# Reading a Minibinder Interface on a Bacterial Oxidoreductase

The surface our binder covers is formed by two helical stretches and their neighboring loops, with charged side chains surrounding exposed backbone. It belongs to an alphaproteobacterial oxidoreductase probably involved in sulfite reduction.

The target sequence, possibly one domain of the protein: MTIVTPAGFRPDDNRSYAPHDDLPAGTDLAVDLPNDADPVVLAQRLGDIALIRIPFPTYGDGRGFSIARELREMGFAGTLRASGYVISDQFRHALQSGFDEVEIDEALAVRQPEDLWRFEDWKSYRAKLAQDAA

The starting minibinder, 77 residues long: SRRFEELRERYERLIARIEDPALKAKARRYAEFFVDIYNEIVNAGTSPEDMEGFLQAFFSDQDAYLARTDRRRRALQ

In silico complex, binder last:
Amino acid sequence: MTIVTPAGFRPDDNRSYAPHDDLPAGTDLAVDLPNDADPVVLAQRLGDIALIRIPFPTYGDGRGFSIARELREMGFAGTLRASGYVISDQFRHALQSGFDEVEIDEALAVRQPEDLWRFEDWKSYRAKLAQDAA
Amino acid sequence: SRRFEELRERYERLIARIEDPALKAKARRYAEFFVDIYNEIVNAGTSPEDMEGFLQAFFSDQDAYLARTDRRRRALQ
Repeated sequence: MTIVTPAGFRPDDNRSYAPHDDLPAGTDLAVDLPNDADPVVLAQRLGDIALIRIPFPTYGDGRGFSIARELREMGFAGTLRASGYVISDQFRHALQSGFDEVEIDEALAVRQPEDLWRFEDWKSYRAKLAQDAA
Repeated sequence: SRRFEELRERYERLIARIEDPALKAKARRYAEFFVDIYNEIVNAGTSPEDMEGFLQAFFSDQDAYLARTDRRRRALQ
């Protein structure tokens, strides 16, 4: 898998993901949240979570975008990662929804090289929130 | 405003390229009610070949969001 950011590609970090409905104790958690789950189930543990991954199982299934937006509205400040079938044309929409990065397979990374994903003028959701808070 | 009318015109040109008549009708309905969402779609830079997939993703998301918020509202009543 390849991790896509507005600044470029980077290799997969191989994080271990807890299921959203069985979070362990502790902090710095990485969580898999299905795109048919209600994000409010994480509301009381958001401070323990560093990374939430949301699947995009097909190009026509965009249910993860509003979930990311709701997580940011709920105050989630960690990393949001979209995973699966997100193409470069959808990357601006993913970032505008609150995602920081997209996880894609190697076939897509070869087919859509790094330059297709760059948005040098884009201000991240987190940067916008920090600016408004100041 | 002039910016609003320009965005609407650009969106209408994108909609005209849609081959699926049900998807085309749905896209026109959103143009009438969700100008800010329309602006997001238009400025995404989606190719005409990928336009239908992008719109299907957007509409599946809106449908799921509305269902999710409706369930929460009903649970509070």

Every structure and outcome here is computed, and none comes from an assay. Each design makes substitutions in the template, the best binder so far, and replaces it only if predicted to bind better. Residues belong to the binder unless marked as the target's.

## Helix 3 and the target's loops

What happens to binding if we go with G53L and F54R?

Prediction: It improves, and this design becomes the template. Gly53 only grazes target Tyr59 and Ile87, whereas Leu53 rests against both. Arg54 keeps phenylalanine's contact with target Gln90 and adds a hydrogen bond to the backbone of target Asp89. Either the hydrophobic packing or the new bond could account for the gain.

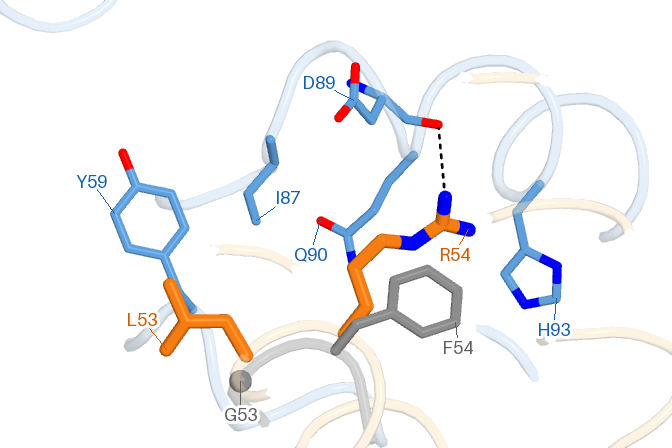
G53L and F54R near target Tyr59, Ile87, Asp89 and Gln90, with old side chains gray, new ones orange and target residues blue. Each close-up shows one of several predicted models, with close polar atoms joined by dashes; the text follows the consensus of the predictions, so the two can differ.

Is N43W with D61Y an upgrade?

Prediction: No, a steep downgrade, with no reliable placement on the target. Asn43, on helix 2, merely brushes target Trp122. Asp61, however, nestles against target Gly62, Arg63, Phe65 and Ser66, hydrogen bonding to that serine's backbone and side chain. A tyrosine ring is probably too bulky there.

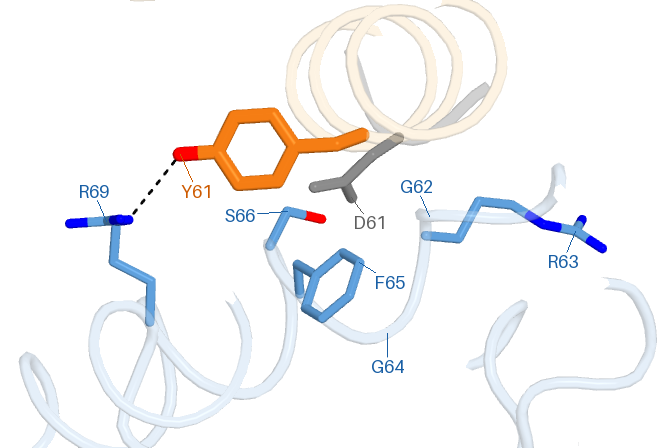
D61Y beside target Gly62, Arg63, Phe65 and Ser66.

If R54D and D61Q were adopted, would they be worth keeping?

Prediction: No, binding declines sharply, and the binder's position becomes uncertain. Asp54 would bring negative charge toward target Asp89, where arginine donates a hydrogen bond. Gln61 is longer than aspartate and uncharged, so it may suit target Ser66 poorly.

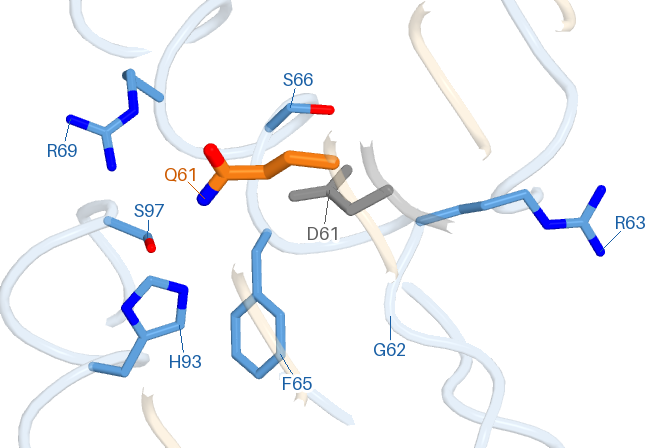
D61Q laid onto the template's pose, near target Phe65, Ser66 and His93.

What happens if we choose N43D and S60T?

Prediction: Nothing really; binding is roughly unchanged. Asp43 loses a marginal contact with target Trp122. Ser60 hydrogen bonds to the backbone of target Gly60 and Gly62, while Thr60 instead leans on target Arg63, and Asp61 loses touch with target Phe65. The new packing may offset these losses.

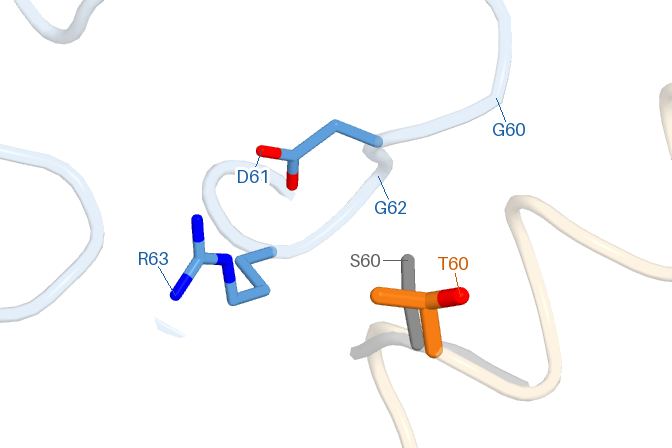
S60T beside the target loop from Gly60 to Arg63.

Is D61E with R68L an upgrade?

Prediction: No, a major downgrade, without a dependable bound arrangement. Arg68 touches target Asp38, hydrogen bonds to target Ser66 and forms a salt bridge with target Glu70. Leucine can make neither polar interaction. Glu61 keeps its charge but adds a carbon, so both substitutions are suspects.

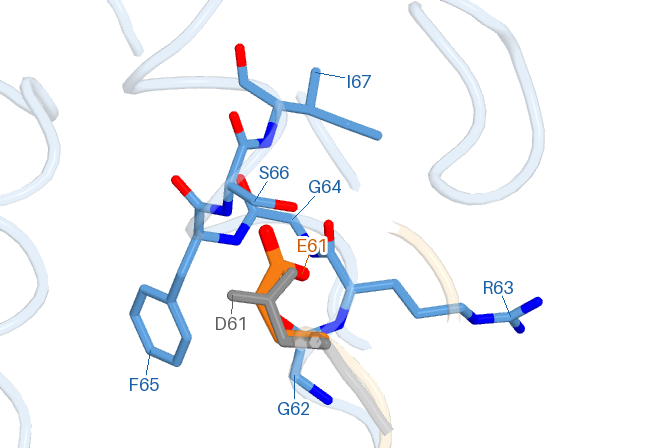
D61E overlaid on the template's pose, with target Gly62 through Ile67.

Would T46K and D61Q be worth keeping for binding purposes?

Prediction: No, binding falls a long way, and no clear docking emerges. Thr46, in a loop, hydrogen bonds to target Asp89. Lysine could in principle pair with that acid, which points suspicion toward glutamine disturbing Asp61's bonds to target Ser66.

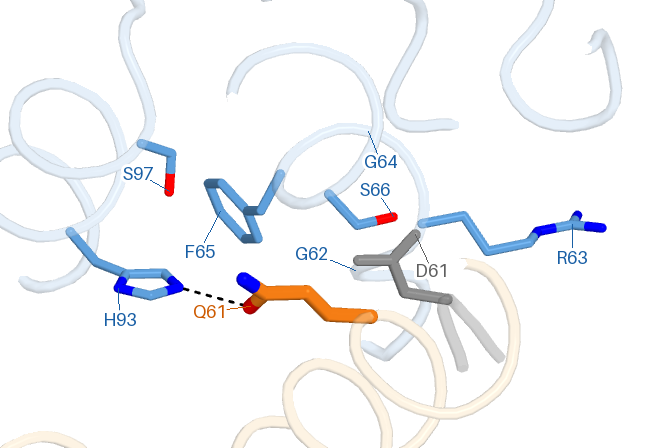
D61Q near target Gly62, Phe65, Ser66 and His93.

What becomes of binding with D50P and S60D?

Prediction: It gets much weaker, leaving the complex poorly defined. Asp50 lies against target Ile87, close to the like charge of target Asp89. Proline removes that repulsion but may distort helix 3. Unlike serine, Asp60 has no hydroxyl to donate a hydrogen bond to the target's loop backbone.

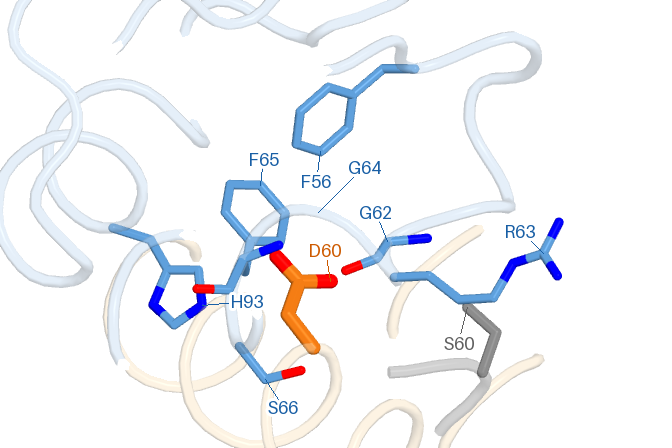
S60D placed on the template's pose, near target Gly62, Arg63 and Phe65.

## Where helices meet helices

Is E40N with A64L an upgrade?

Prediction: No, a severe downgrade, with no trustworthy fit. Glu40, on helix 2, only skims target His93 and Gln96 in this template. Ala64 sits directly against target Arg63, where leucine may not have room, though the two effects cannot be separated.

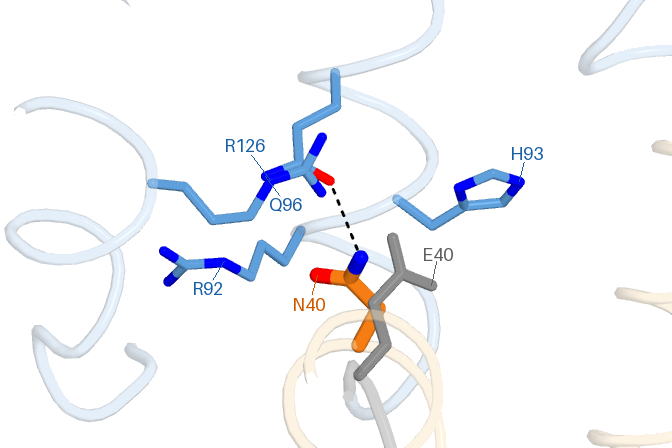
E40N near target Arg92, His93 and Gln96.

If we adopted E12L and Y65F, would they be worth keeping?

Prediction: Yes, binding improves greatly, and both join the template. Position 12, on helix 1, has no lasting target contact before or after. Phe65 lies against target Ser66 and Glu70, just as tyrosine does. Elsewhere, Lys26 and Arg29 gain salt bridges to target Glu70 and Glu73 respectively, while Thr46 loses its bond to target Asp89 and Arg72 its bridge to target Glu70. Helix 2 may be settling closer, through either substitution.

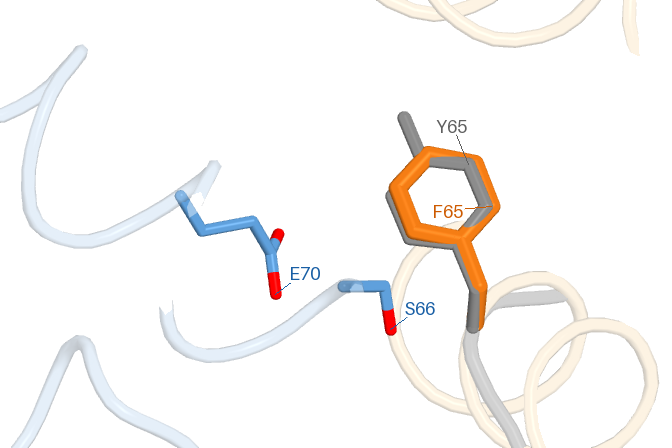
Y65F against target Ser66 and Glu70.

What happens to binding if we go with E40V and R71A?

Prediction: It gets far weaker. In the new template, Glu40 forms a salt bridge with target Arg92 and a hydrogen bond with target Gln96; valine makes neither. Position 71 stays off the target either way. The binder also shifts, losing the Lys26 and Arg29 bridges, so Glu40 may help hold helix 2 in place.

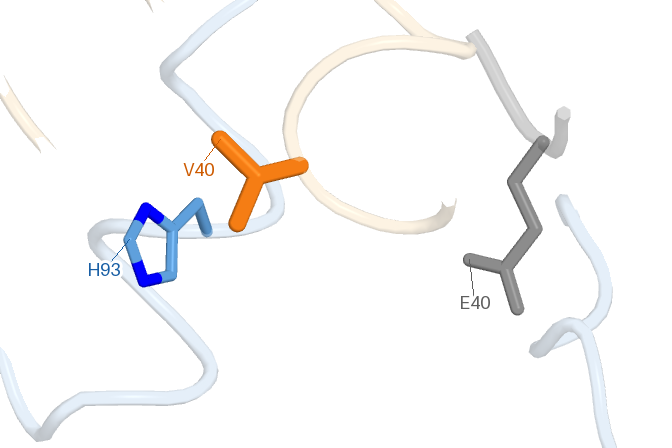
E40V near target His93, with the old binder laid onto the new pose.

Is K26F with S60T an upgrade?

Prediction: No, more of a sidegrade. Phe26 exchanges lysine's salt bridge for packing across target Arg69, Glu70 and Glu73, while Tyr30 loses its hydrogen bonds to the target backbone. Thr60 keeps the bond to target Gly60, drops that to target Gly62 and touches target Arg63. Gains and losses apparently balance.

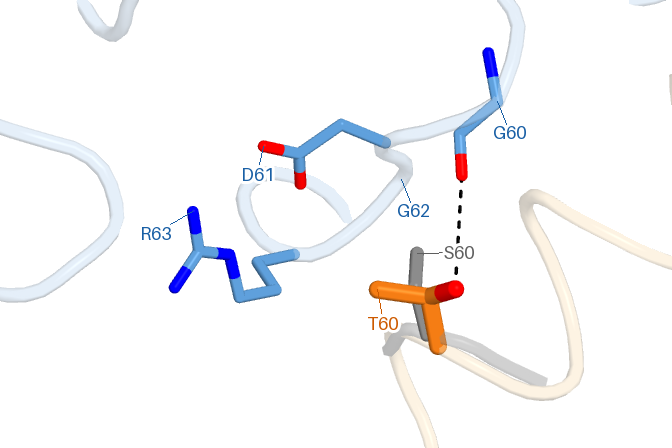
S60T alongside target Gly60, Gly62 and Arg63.

Would I37V and D50K be worth keeping?

Prediction: Not especially; binding barely changes. Lys50 turns the repulsion with target Asp89 into a salt bridge. But the shorter Val37 keeps only target His93, giving up target Gln96, and Glu40 loses its bond to that glutamine too. The effects may cancel, or both may be small.

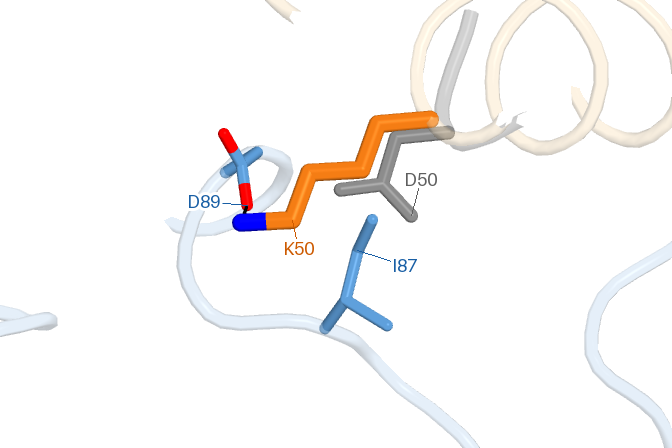
D50K beside target Ile87 and Asp89.

What happens if we take K26N and F65M?

Prediction: Binding weakens greatly. Asn26 loses lysine's hold on target Glu70, and Met65 touches target Ser66 but no longer that glutamate. Tyr30 also loses its backbone bonds. Unlike Phe26, asparagine supplies no replacement packing, which may explain part of the difference.

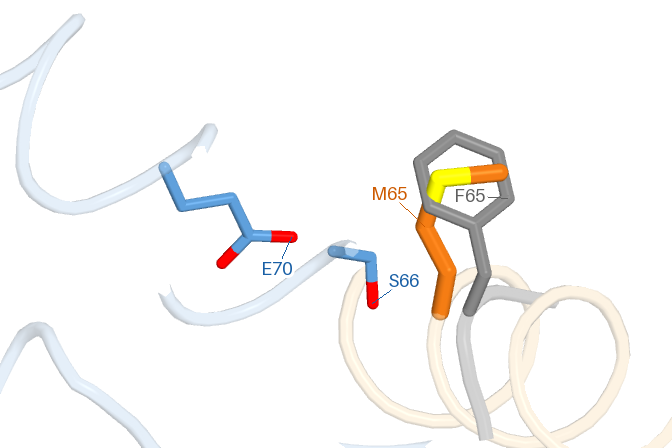
F65M next to target Ser66 and Glu70.

## The center of the interface and its flanks

Is I37A with R68M an upgrade?

Prediction: No, a large downgrade, and the binder finds no convincing seat. Alanine is probably too short to cover target His93 and Gln96 as Ile37 does. Methionine has much of Arg68's length but lacks the charged group that engages target Ser66 and Glu70.

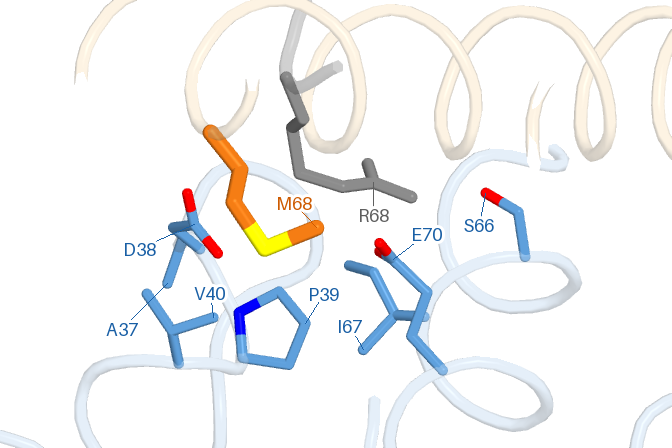
R68M superimposed on the template's pose, near target Asp38, Ser66 and Glu70.

If K26R and D61L were adopted, would they deserve to stay?

Prediction: No, binding declines steeply, and the bound geometry is unresolved. Arginine preserves the positive charge facing target Glu70. Leucine resembles aspartate in shape, but its side chain cannot hydrogen bond to target Ser66, making it the likelier cause.

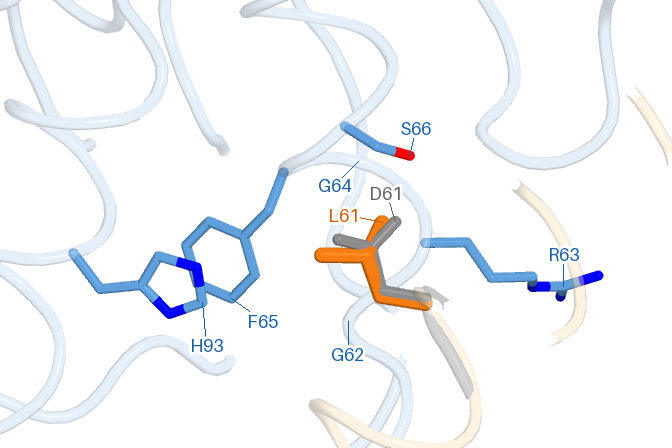
D61L set onto the template's pose, beside target Gly62, Phe65 and Ser66.

What happens to binding with D61E and R71K?

Prediction: It gets weaker. Position 71 still makes no steady contact. Glu61 keeps the bond to the backbone of target Ser66 and reaches target His93, but loses the serine's side chain and the packing against target Gly62 and Arg63. Charge alone seems insufficient here; length probably matters too.

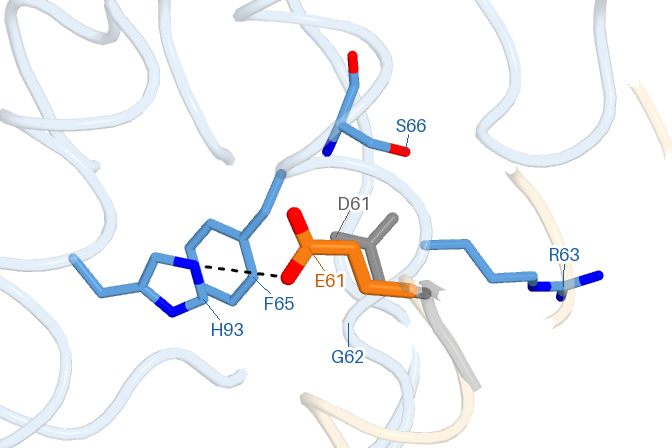
D61E among target Arg63, Phe65, Ser66 and His93.

Is N39R with Q56E an upgrade?

Prediction: No, a heavy downgrade. Neither residue at position 39 engages the target, and Glu56 meets target Gly60 more closely than glutamine does. These local contacts do not explain the result, although the distant Lys26 and Arg29 salt bridges disappear.

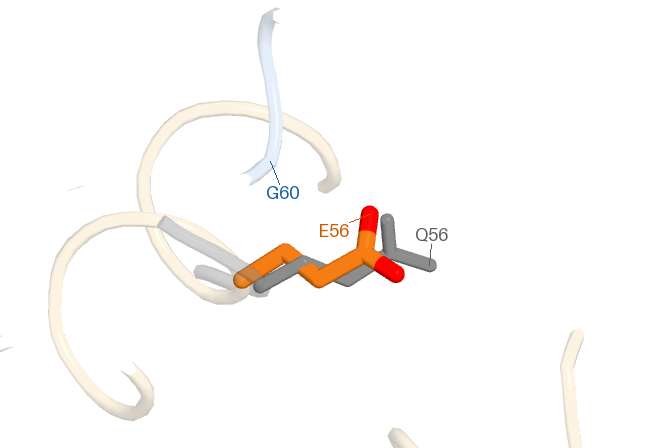
Q56E beside target Gly60.

Would F33L and F65V be worth keeping for binding purposes?

Prediction: No, binding drops sharply. Phe33 spans target Arg69 and Gln96, and leucine holds neither. Val65 scarcely reaches target Ser66 and loses target Glu70. The Lys26 and Arg29 bridges go as well, suggesting that one or both rings support the surrounding contacts.

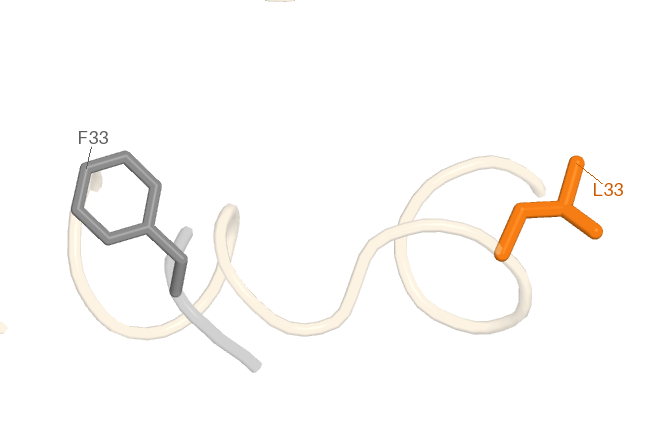
F33L with the old binder laid onto the new pose, and no target residue close enough to draw.

## The whole interface

The best design carries E12L, G53L, F54R and Y65F. It is predicted to bind far better than the start, with a confidently modelled interface.

Its sequence: SRRFEELRERYLRLIARIEDPALKAKARRYAEFFVDIYNEIVNAGTSPEDMELRLQAFFSDQDAFLARTDRRRRALQ

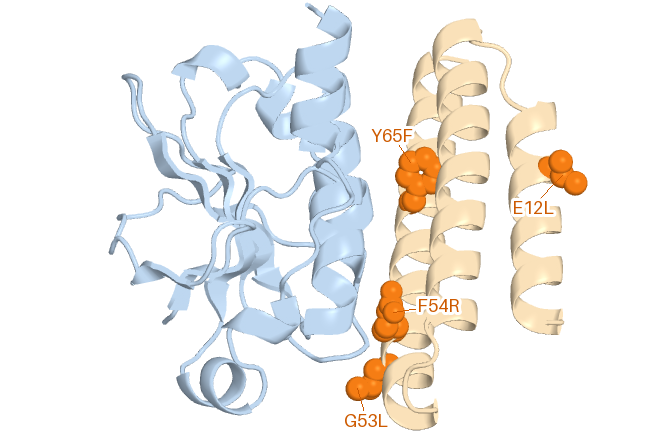
The final complex, with the target pale blue, the binder pale orange and the side chains from E12L, G53L, F54R and Y65F as orange spheres.

So what does this target want? Because substitutions come in pairs, each position's role is an inference. At the center, the predictions favor a short, acidic Asp61 against target Ser66; every design replacing it fares worse, even with glutamate. Around it they favor serine or threonine at 60, a small Ala64, an aromatic Phe65 and a positive Arg68 facing target Glu70. Earlier in helix 3, they favor hydrophobic Leu53 on target Tyr59 together with Arg54 bonding to the backbone of target Asp89.

On helix 2, the predictions favor Lys26 and Arg29 opposite target Glu70 and Glu73, packing from Tyr30, Phe33 and Ile37, and an acidic Glu40 opposite target Arg92. Designs with Phe26, Val37 or Lys50 are tolerated without predicted gain. What the predictions advise against is replacing Asp61, crowding position 64, putting an acid at 60, removing the charge at 40 or 68, and shrinking the rings at 33 and 65.